# Shaping a minibinder against Rpo4

The target was DNA-directed RNA polymerase subunit Rpo4 from a Candidatus Woesearchaeota archaeon.

Target sequence: MGNVKILSEEPLTLSEVKTKLTEIKKRDKELSERGEKVREYLETFASLDTKKVKEIREKLVGLNIPRLKERHYAKVIDIMPTEIDSLRLLFSAEAVTVKQEDLKRIVDIVNEYT

Starting binder: MRRRRRRRRRRRRRRRRRRRRQLLQLYLRGEAPASARKVEVDGVEYEIIVVLMPEGVVFLQLPSSNGPKPPKGPKQEELFRKVAAAQ

Computed backbone of the complex, before any changes:
Amino acid sequence: MGNVKILSEEPLTLSEVKTKLTEIKKRDKELSERGEKVREYLETFASLDTKKVKEIREKLVGLNIPRLKERHYAKVIDIMPTEIDSLRLLFSAEAVTVKQEDLKRIVDIVNEYT
Amino acid sequence: MRRRRRRRRRRRRRRRRRRRRQLLQLYLRGEAPASARKVEVDGVEYEIIVVLMPEGVVFLQLPSSNGPKPPKGPKQEELFRKVAAAQ
Repeated sequence: MGNVKILSEEPLTLSEVKTKLTEIKKRDKELSERGEKVREYLETFASLDTKKVKEIREKLVGLNIPRLKERHYAKVIDIMPTEIDSLRLLFSAEAVTVKQEDLKRIVDIVNEYT
Repeated sequence: MRRRRRRRRRRRRRRRRRRRRQLLQLYLRGEAPASARKVEVDGVEYEIIVVLMPEGVVFLQLPSSNGPKPPKGPKQEELFRKVAAAQ
């Protein structure tokens, strides 16, 4: 039967995509034309240290803010909002309400890395 | 003679700002600019990356620790077409 089933979907930060491209190239010895386009796209952003991304994620998760999930952490890491208003806007499309004090805790973490 | 370097840095900064605005717009629309999916096509599991770029959606196949070697060429294109149609 020619069926396609989507079993799971997890958001990735752009830093994680860059890591995945490295894994693909290591396996295949080269990137496809599609892979090279993604690599060039990622190069147009400021280089984000993978170690720093991991540290930021751990600190964000450690805040234990209810109802925040991987997609919220990915937004924060990819955008790095340095002000509460920017973070509030970034979460405006989400079905969660985050308290002002928690927004400040997130912004404080972001500002440690900017 | 540093003028070519300064011009290249200015172009790179402007392009980076544009790309960051585009990235922000994706997130504001509630879209994930990049995601990993596990898919099953004709009974076989694959892991793929989906990247939303200004030029369109790009699919890449991840190395799998236990999965089949990724198809190449027309077979890989067919895989991606099937995945795209399932959305």

Every structure and shift in binding described here came from a computer model's assessment of the interface, and none was measured.

## The paired strands

The first step applied E40S+I49R+F59L to the starting design, the initial template. E40 had formed backbone hydrogen bonding and a salt bridge with target K5, I49 had rested against target L12 and K20, and F59 had grazed target R34.

Predicted binding was sharply reduced. S40 kept the backbone pairing without the salt bridge, while R49 put a positive charge near target K20. Lost attraction and new repulsion probably added up.

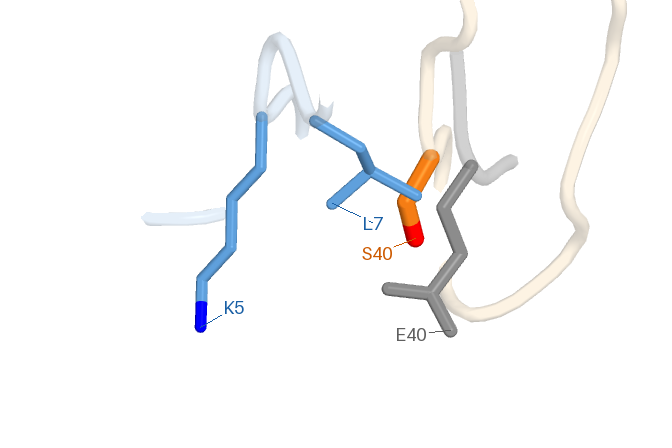
E40S beside target K5 and L7, with the old side chain in gray, the new one in orange and target residues in blue. The close-ups each come from a single predicted structure, whose polar contacts are dashed; the text counts only contacts that most of the models share.

## The first helix and the loop after the third strand

Next came Y27L+M53I+P63A. Y27 had lain against target K75, D78 and I79, hydrogen bonding to D78. M53 had met target K37, V38 and Y41, and P63 target E23, I24 and R27.

The combination reduced predicted binding. L27 lost target D78, I53 lost target K37, and A63 only brushed target R27, so these side chains may have covered too little surface.

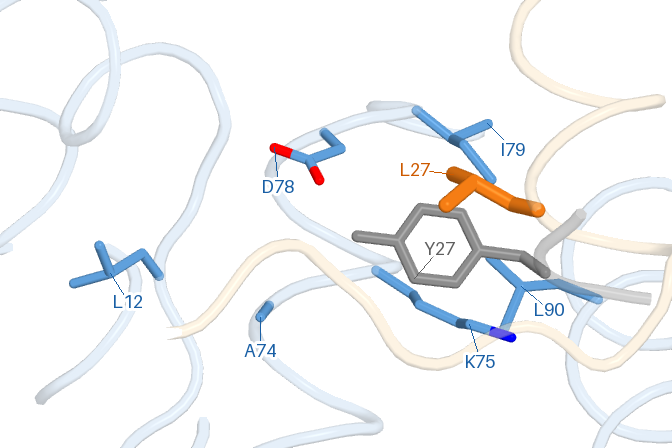
Y27L among target residues including K75, D78 and I79.

R20Q+L24I changed two neighbours of target I79. R20 had hydrogen bonded to its backbone and leaned on target F45, while L24 had nestled against it.

Predicted binding fell. Both replacements made only glancing contact, suggesting that arginine's reach, leucine's shape or both suited this patch.

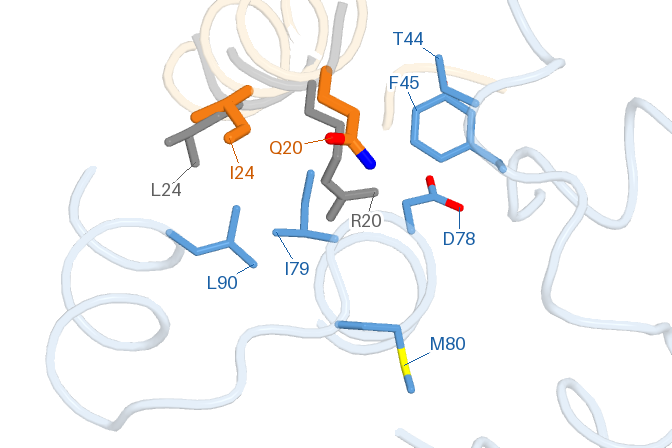
R20Q+L24I near target F45, I79 and M80.

L23E+L62Q replaced two leucines: L23 had sat against target L14, F45 and I79, and L62 against target K20.

Predicted binding was reduced. Binder E23 found no stable partner, and Q62 kept only a backbone hydrogen bond to target R27. A charge facing a hydrophobic patch was a likely cost.

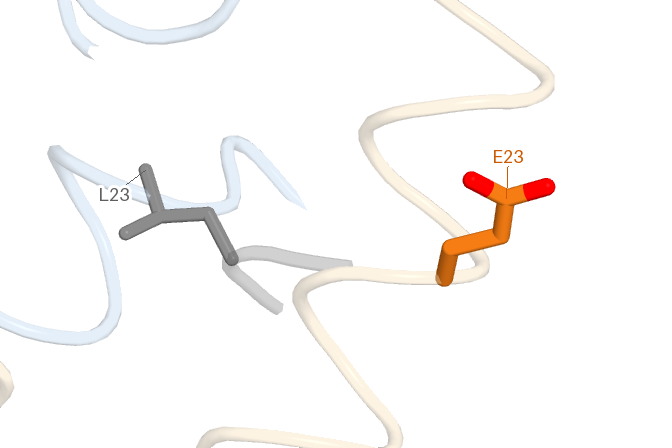
L23E, with the old binder overlaid on the new pose.

In F59M+P63L, the phenylalanine had skimmed target R34, and the proline had fitted against target E23, I24 and R27.

Predicted binding was essentially unchanged, and the template stayed. L63 kept only target R27, while binder P33 gained target R71 and A74. Gains elsewhere may have offset the losses, or the proline's contacts may have mattered little.

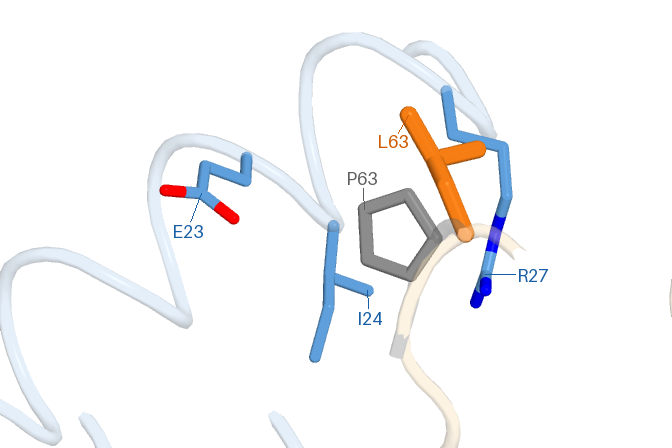
P63L beside target E23, I24 and R27.

A34I+L62R followed. A34 had paired its backbone with target L12, and L62 had lain along target K20.

This step reduced predicted binding, although I34 reached further, to target L14 and V17. R62 lost the contact with target K20, and binder R20 lost its hydrogen bond to target I79. Arginine may have been a poor neighbour for lysine, or the bulkier I34 may have shifted the fit.

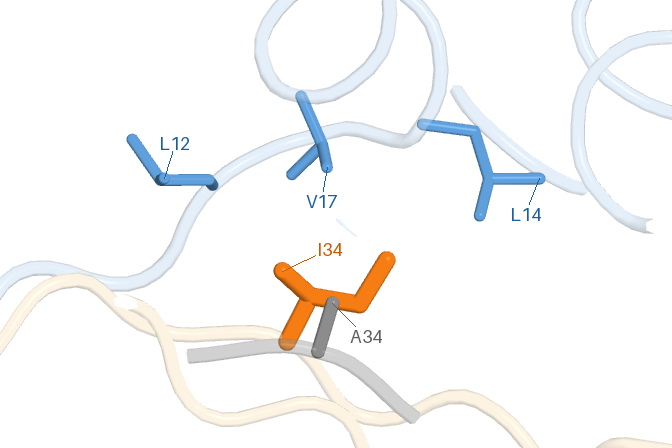
A34I with target L12, L14 and V17.

R15K+Y27E altered the arginine touching target T44 and the tyrosine spanning target K75, D78 and I79.

Predicted binding dropped. Neither new residue held a steady contact. Glutamate lacked the ring's broad surface and may also have been repelled by target D78.

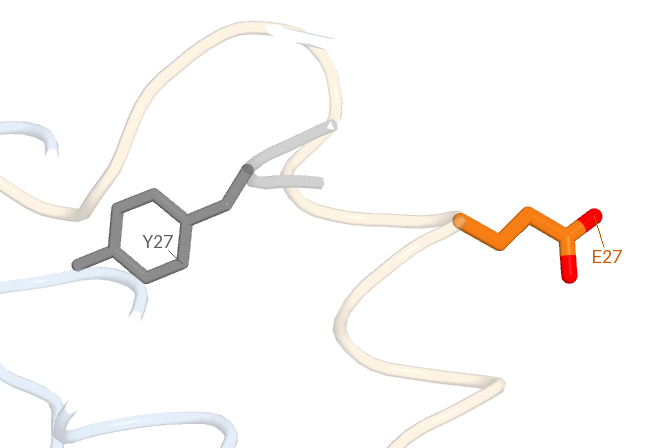
Y27E, with the old binder superimposed on the new pose.

## Around the target's N-terminal strand

Before L26F+R37L+D42E, L26 had no consistent partner, R37 had a salt bridge with target E9, and D42 paired its backbone with target N3.

Predicted binding improved, and this design became the template. L37 still touched target E9 without the bridge, F26 and E42 only brushed target Y41 and N3 respectively, and binder R20 settled against target I79. These contacts did not readily explain the gain.

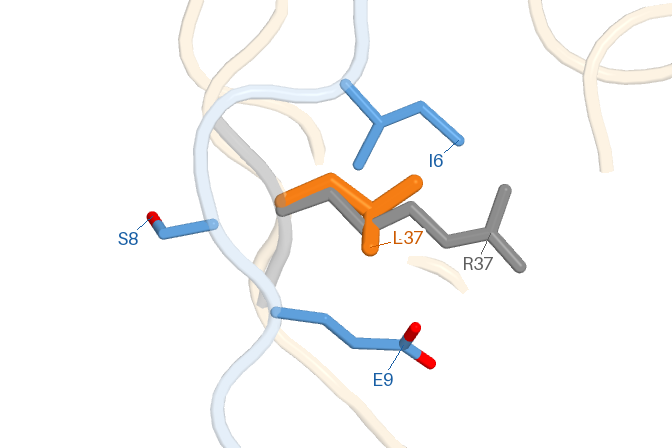
R37L near target I6, S8 and E9.

R2S+E45V+K82R was tried on that template. R2 had made no lasting contact, E45 had touched target L7, and K82 target V4.

The changes left predicted binding about the same. V45 and R82 kept their predecessors' partners, which suggested some tolerance at these positions.

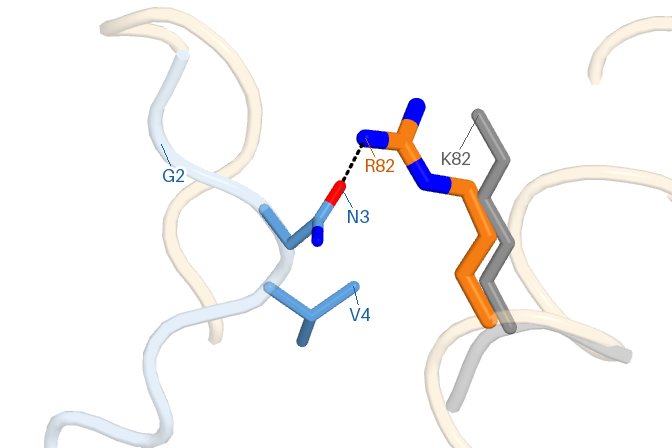
K82R beside target G2, N3 and V4.

V50R+Q61E changed a valine with no steady target contact and a glutamine that had grazed target I24.

Predicted binding was improved, and both changes joined the template. R50 formed a salt bridge with target E9, and E61 formed one with target R27. Placing opposite charges near these target residues probably helped, though neither change was tested alone.

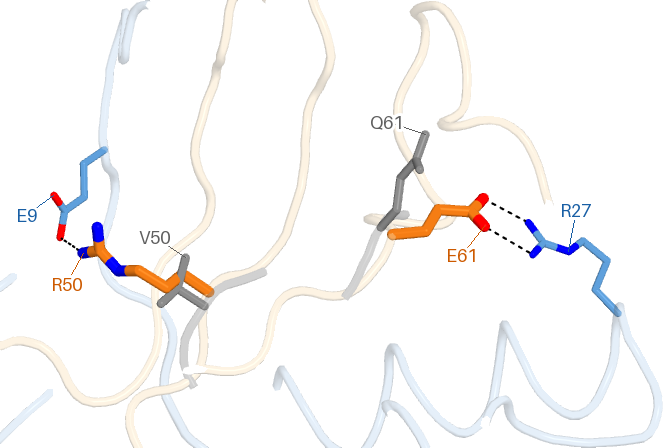
V50R+Q61E with target E9 and R27.

## The end of the first helix and the binder's sheet

In R20Q+L28I+R50M, the outgoing R20 had hydrogen bonded to target I79, L28 had rested on target L89, and R50 had bridged to target E9.

Predicted binding declined. I28 kept its partner, but Q20 traded target I79 for F45, and M50 scarcely met target E9. Losing the polar interactions of the two arginines was a plausible cause.

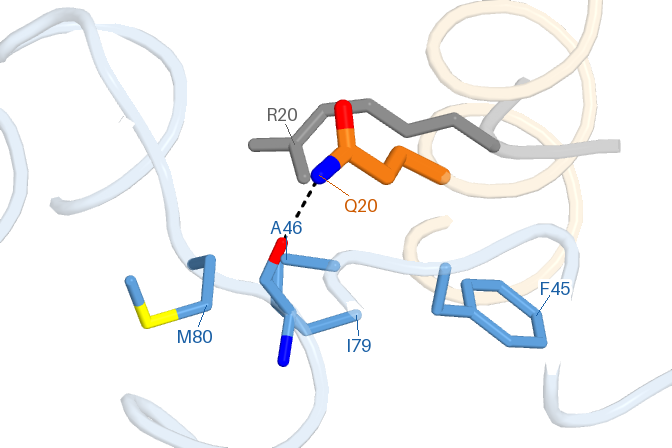
R20Q among target F45, A46, I79 and M80.

L28V+L52V shortened the leucine on target L89 and another lightly touching target Y41.

The result was reduced predicted binding. Both valines kept those contacts, while binder R19 lost target Y41. Valine's weaker preference for helices might have mattered at position 28, but the contacts gave no clear answer.

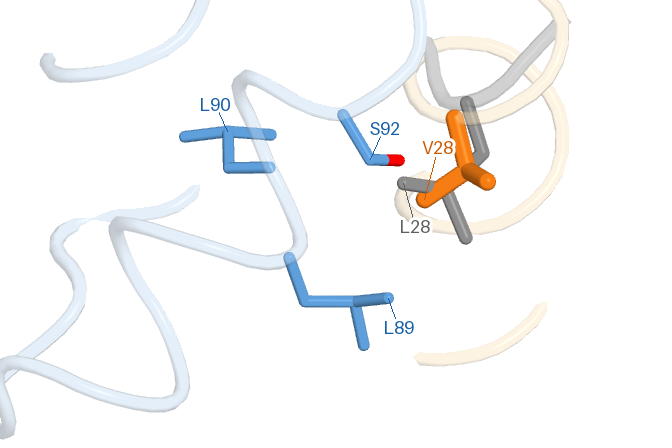
L28V beside target L89, L90 and S92.

L28Y+V41S+F59V came next. L28 had contacted target L89, V41 target V4, and F59, faintly, target R34.

Predicted binding was greatly reduced. Y28 and V59 kept their partners, but S41 only skimmed target N3 and V4. Binder E42 also lost its backbone pairing with target N3, and binder A86 left target V4. Serine, small and polar, may have loosened this end of the strand.

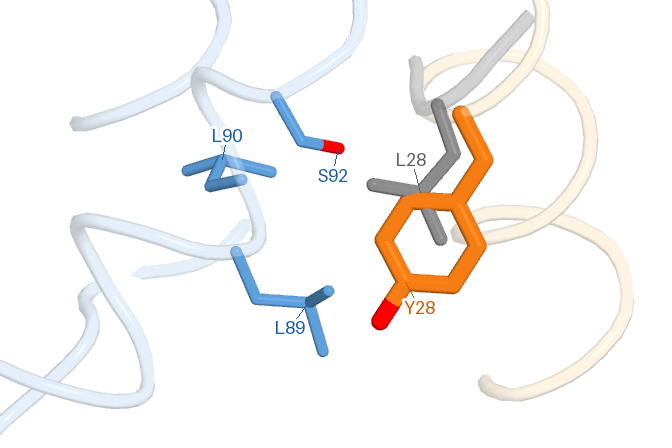
L28Y with target L89, L90 and S92.

L28S+E47Y replaced the same leucine on target L89, along with a glutamate that had no regular partner.

The pair lowered predicted binding. S28 still met target L89 and added a backbone hydrogen bond to target S92, while Y47 stayed unengaged. Elsewhere, binder L23 lost target L14 and binder E61 lost its salt bridge, perhaps reflecting a shifted fit.

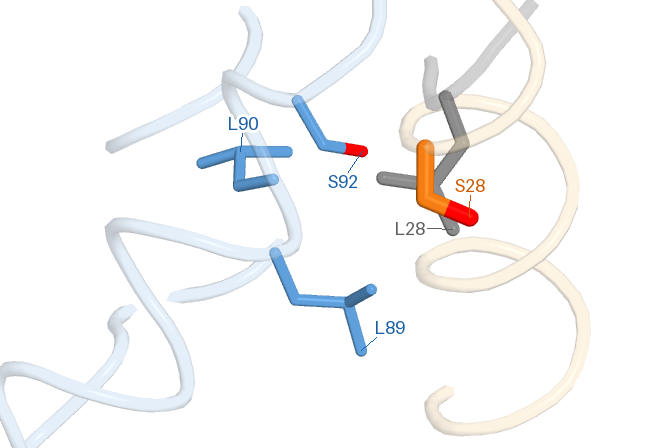
L28S near target L89, L90 and S92.

With R2S+L52Q, the old arginine had lacked a stable contact, and the old leucine had just reached target Y41.

Predicted binding was reduced, with no change in contacts to explain it. Because R2S had appeared in a neutral step, L52Q was the likelier cause, possibly because leucine supported the binder's own fold.

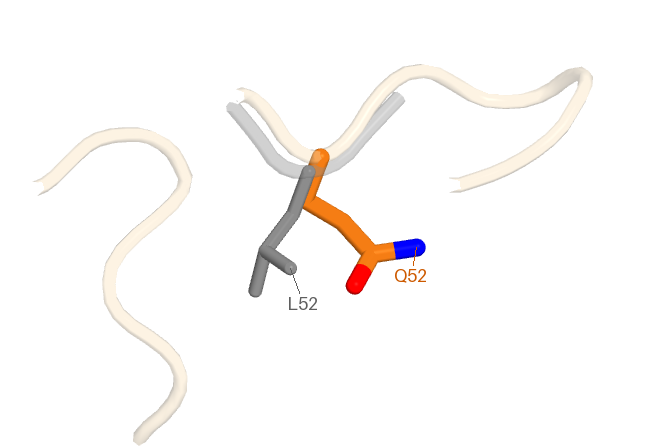
L52Q in the binder's second strand.

F26V+V39N+R50Q altered F26, which had brushed target Y41, V39, which had lightly met target K5, I6 and L7, and R50, the partner of target E9.

Predicted binding weakened. V26 had no steady contact, N39 kept its faint ones, and Q50 could not form the salt bridge. As with R50M, the missing charge may have contributed, as may asparagine's poorer fit in strands.

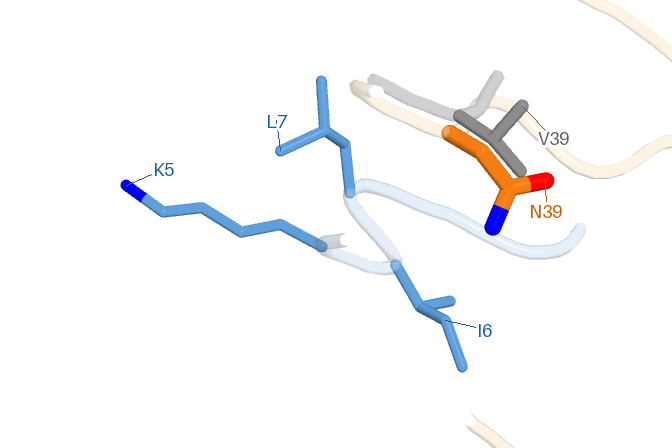
V39N alongside target K5, I6 and L7.

## The loop after the first helix, and the second helix

G30W+F80W put tryptophans in place of a glycine grazing target R71 and a phenylalanine lying against target R34.

Predicted binding was reduced. W30 made a backbone hydrogen bond to target K75, but W80 hardly met target R34, and binder K72 lost a salt bridge with target D28. The large rings may have been hard to accommodate.

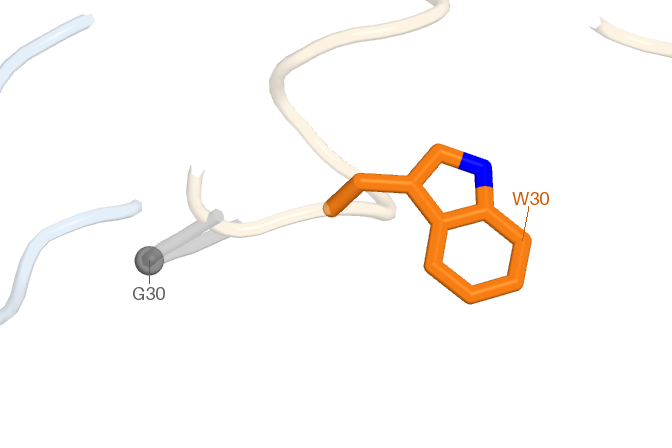
G30W, with the old binder laid over the new pose.

## The whole interface

The best design overall carried L26F+R37L+D42E+V50R+Q61E. Its predicted binding was improved over the start, and its interface was modelled with confidence.

Final binder: MRRRRRRRRRRRRRRRRRRRRQLLQFYLRGEAPASALKVEVEGVEYEIIRVLMPEGVVFLELPSSNGPKPPKGPKQEELFRKVAAAQ

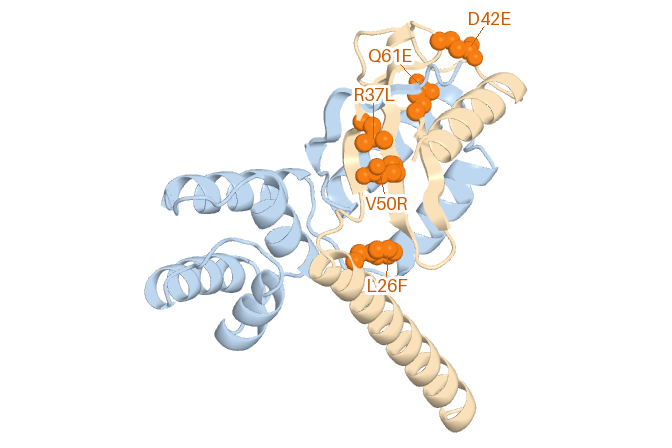
The final complex, with the target in pale blue, the binder in pale orange and side chains that differ from the start as orange spheres.

The predictions favored a binder whose residues 34 to 42 paired backbone to backbone along target N3 to L12, with hydrophobic V41 on target V4 and I49 on target L12 and K20. In the first helix, they favored leucines at 23, 24 and 28 against the hydrophobic surface of target L14, F45, I79 and L89. Beside these, a long R20 reached the backbone of target I79, and an aromatic Y27 hydrogen bonded to target D78. Complementary charges completed the pattern: positive at binder position 50 for target E9, and negative at 61 for target R27.

Since changes came in groups, advice on single positions remains an inference. The predictions argued against charge at binder position 23, positive side chains at 49 or 62 near target K20, small polar residues at 40 and 41, and tryptophans at 30 and 80. They also favored keeping binder R20, Y27, L28, R50 and L52, as every step that replaced one of them reduced predicted binding.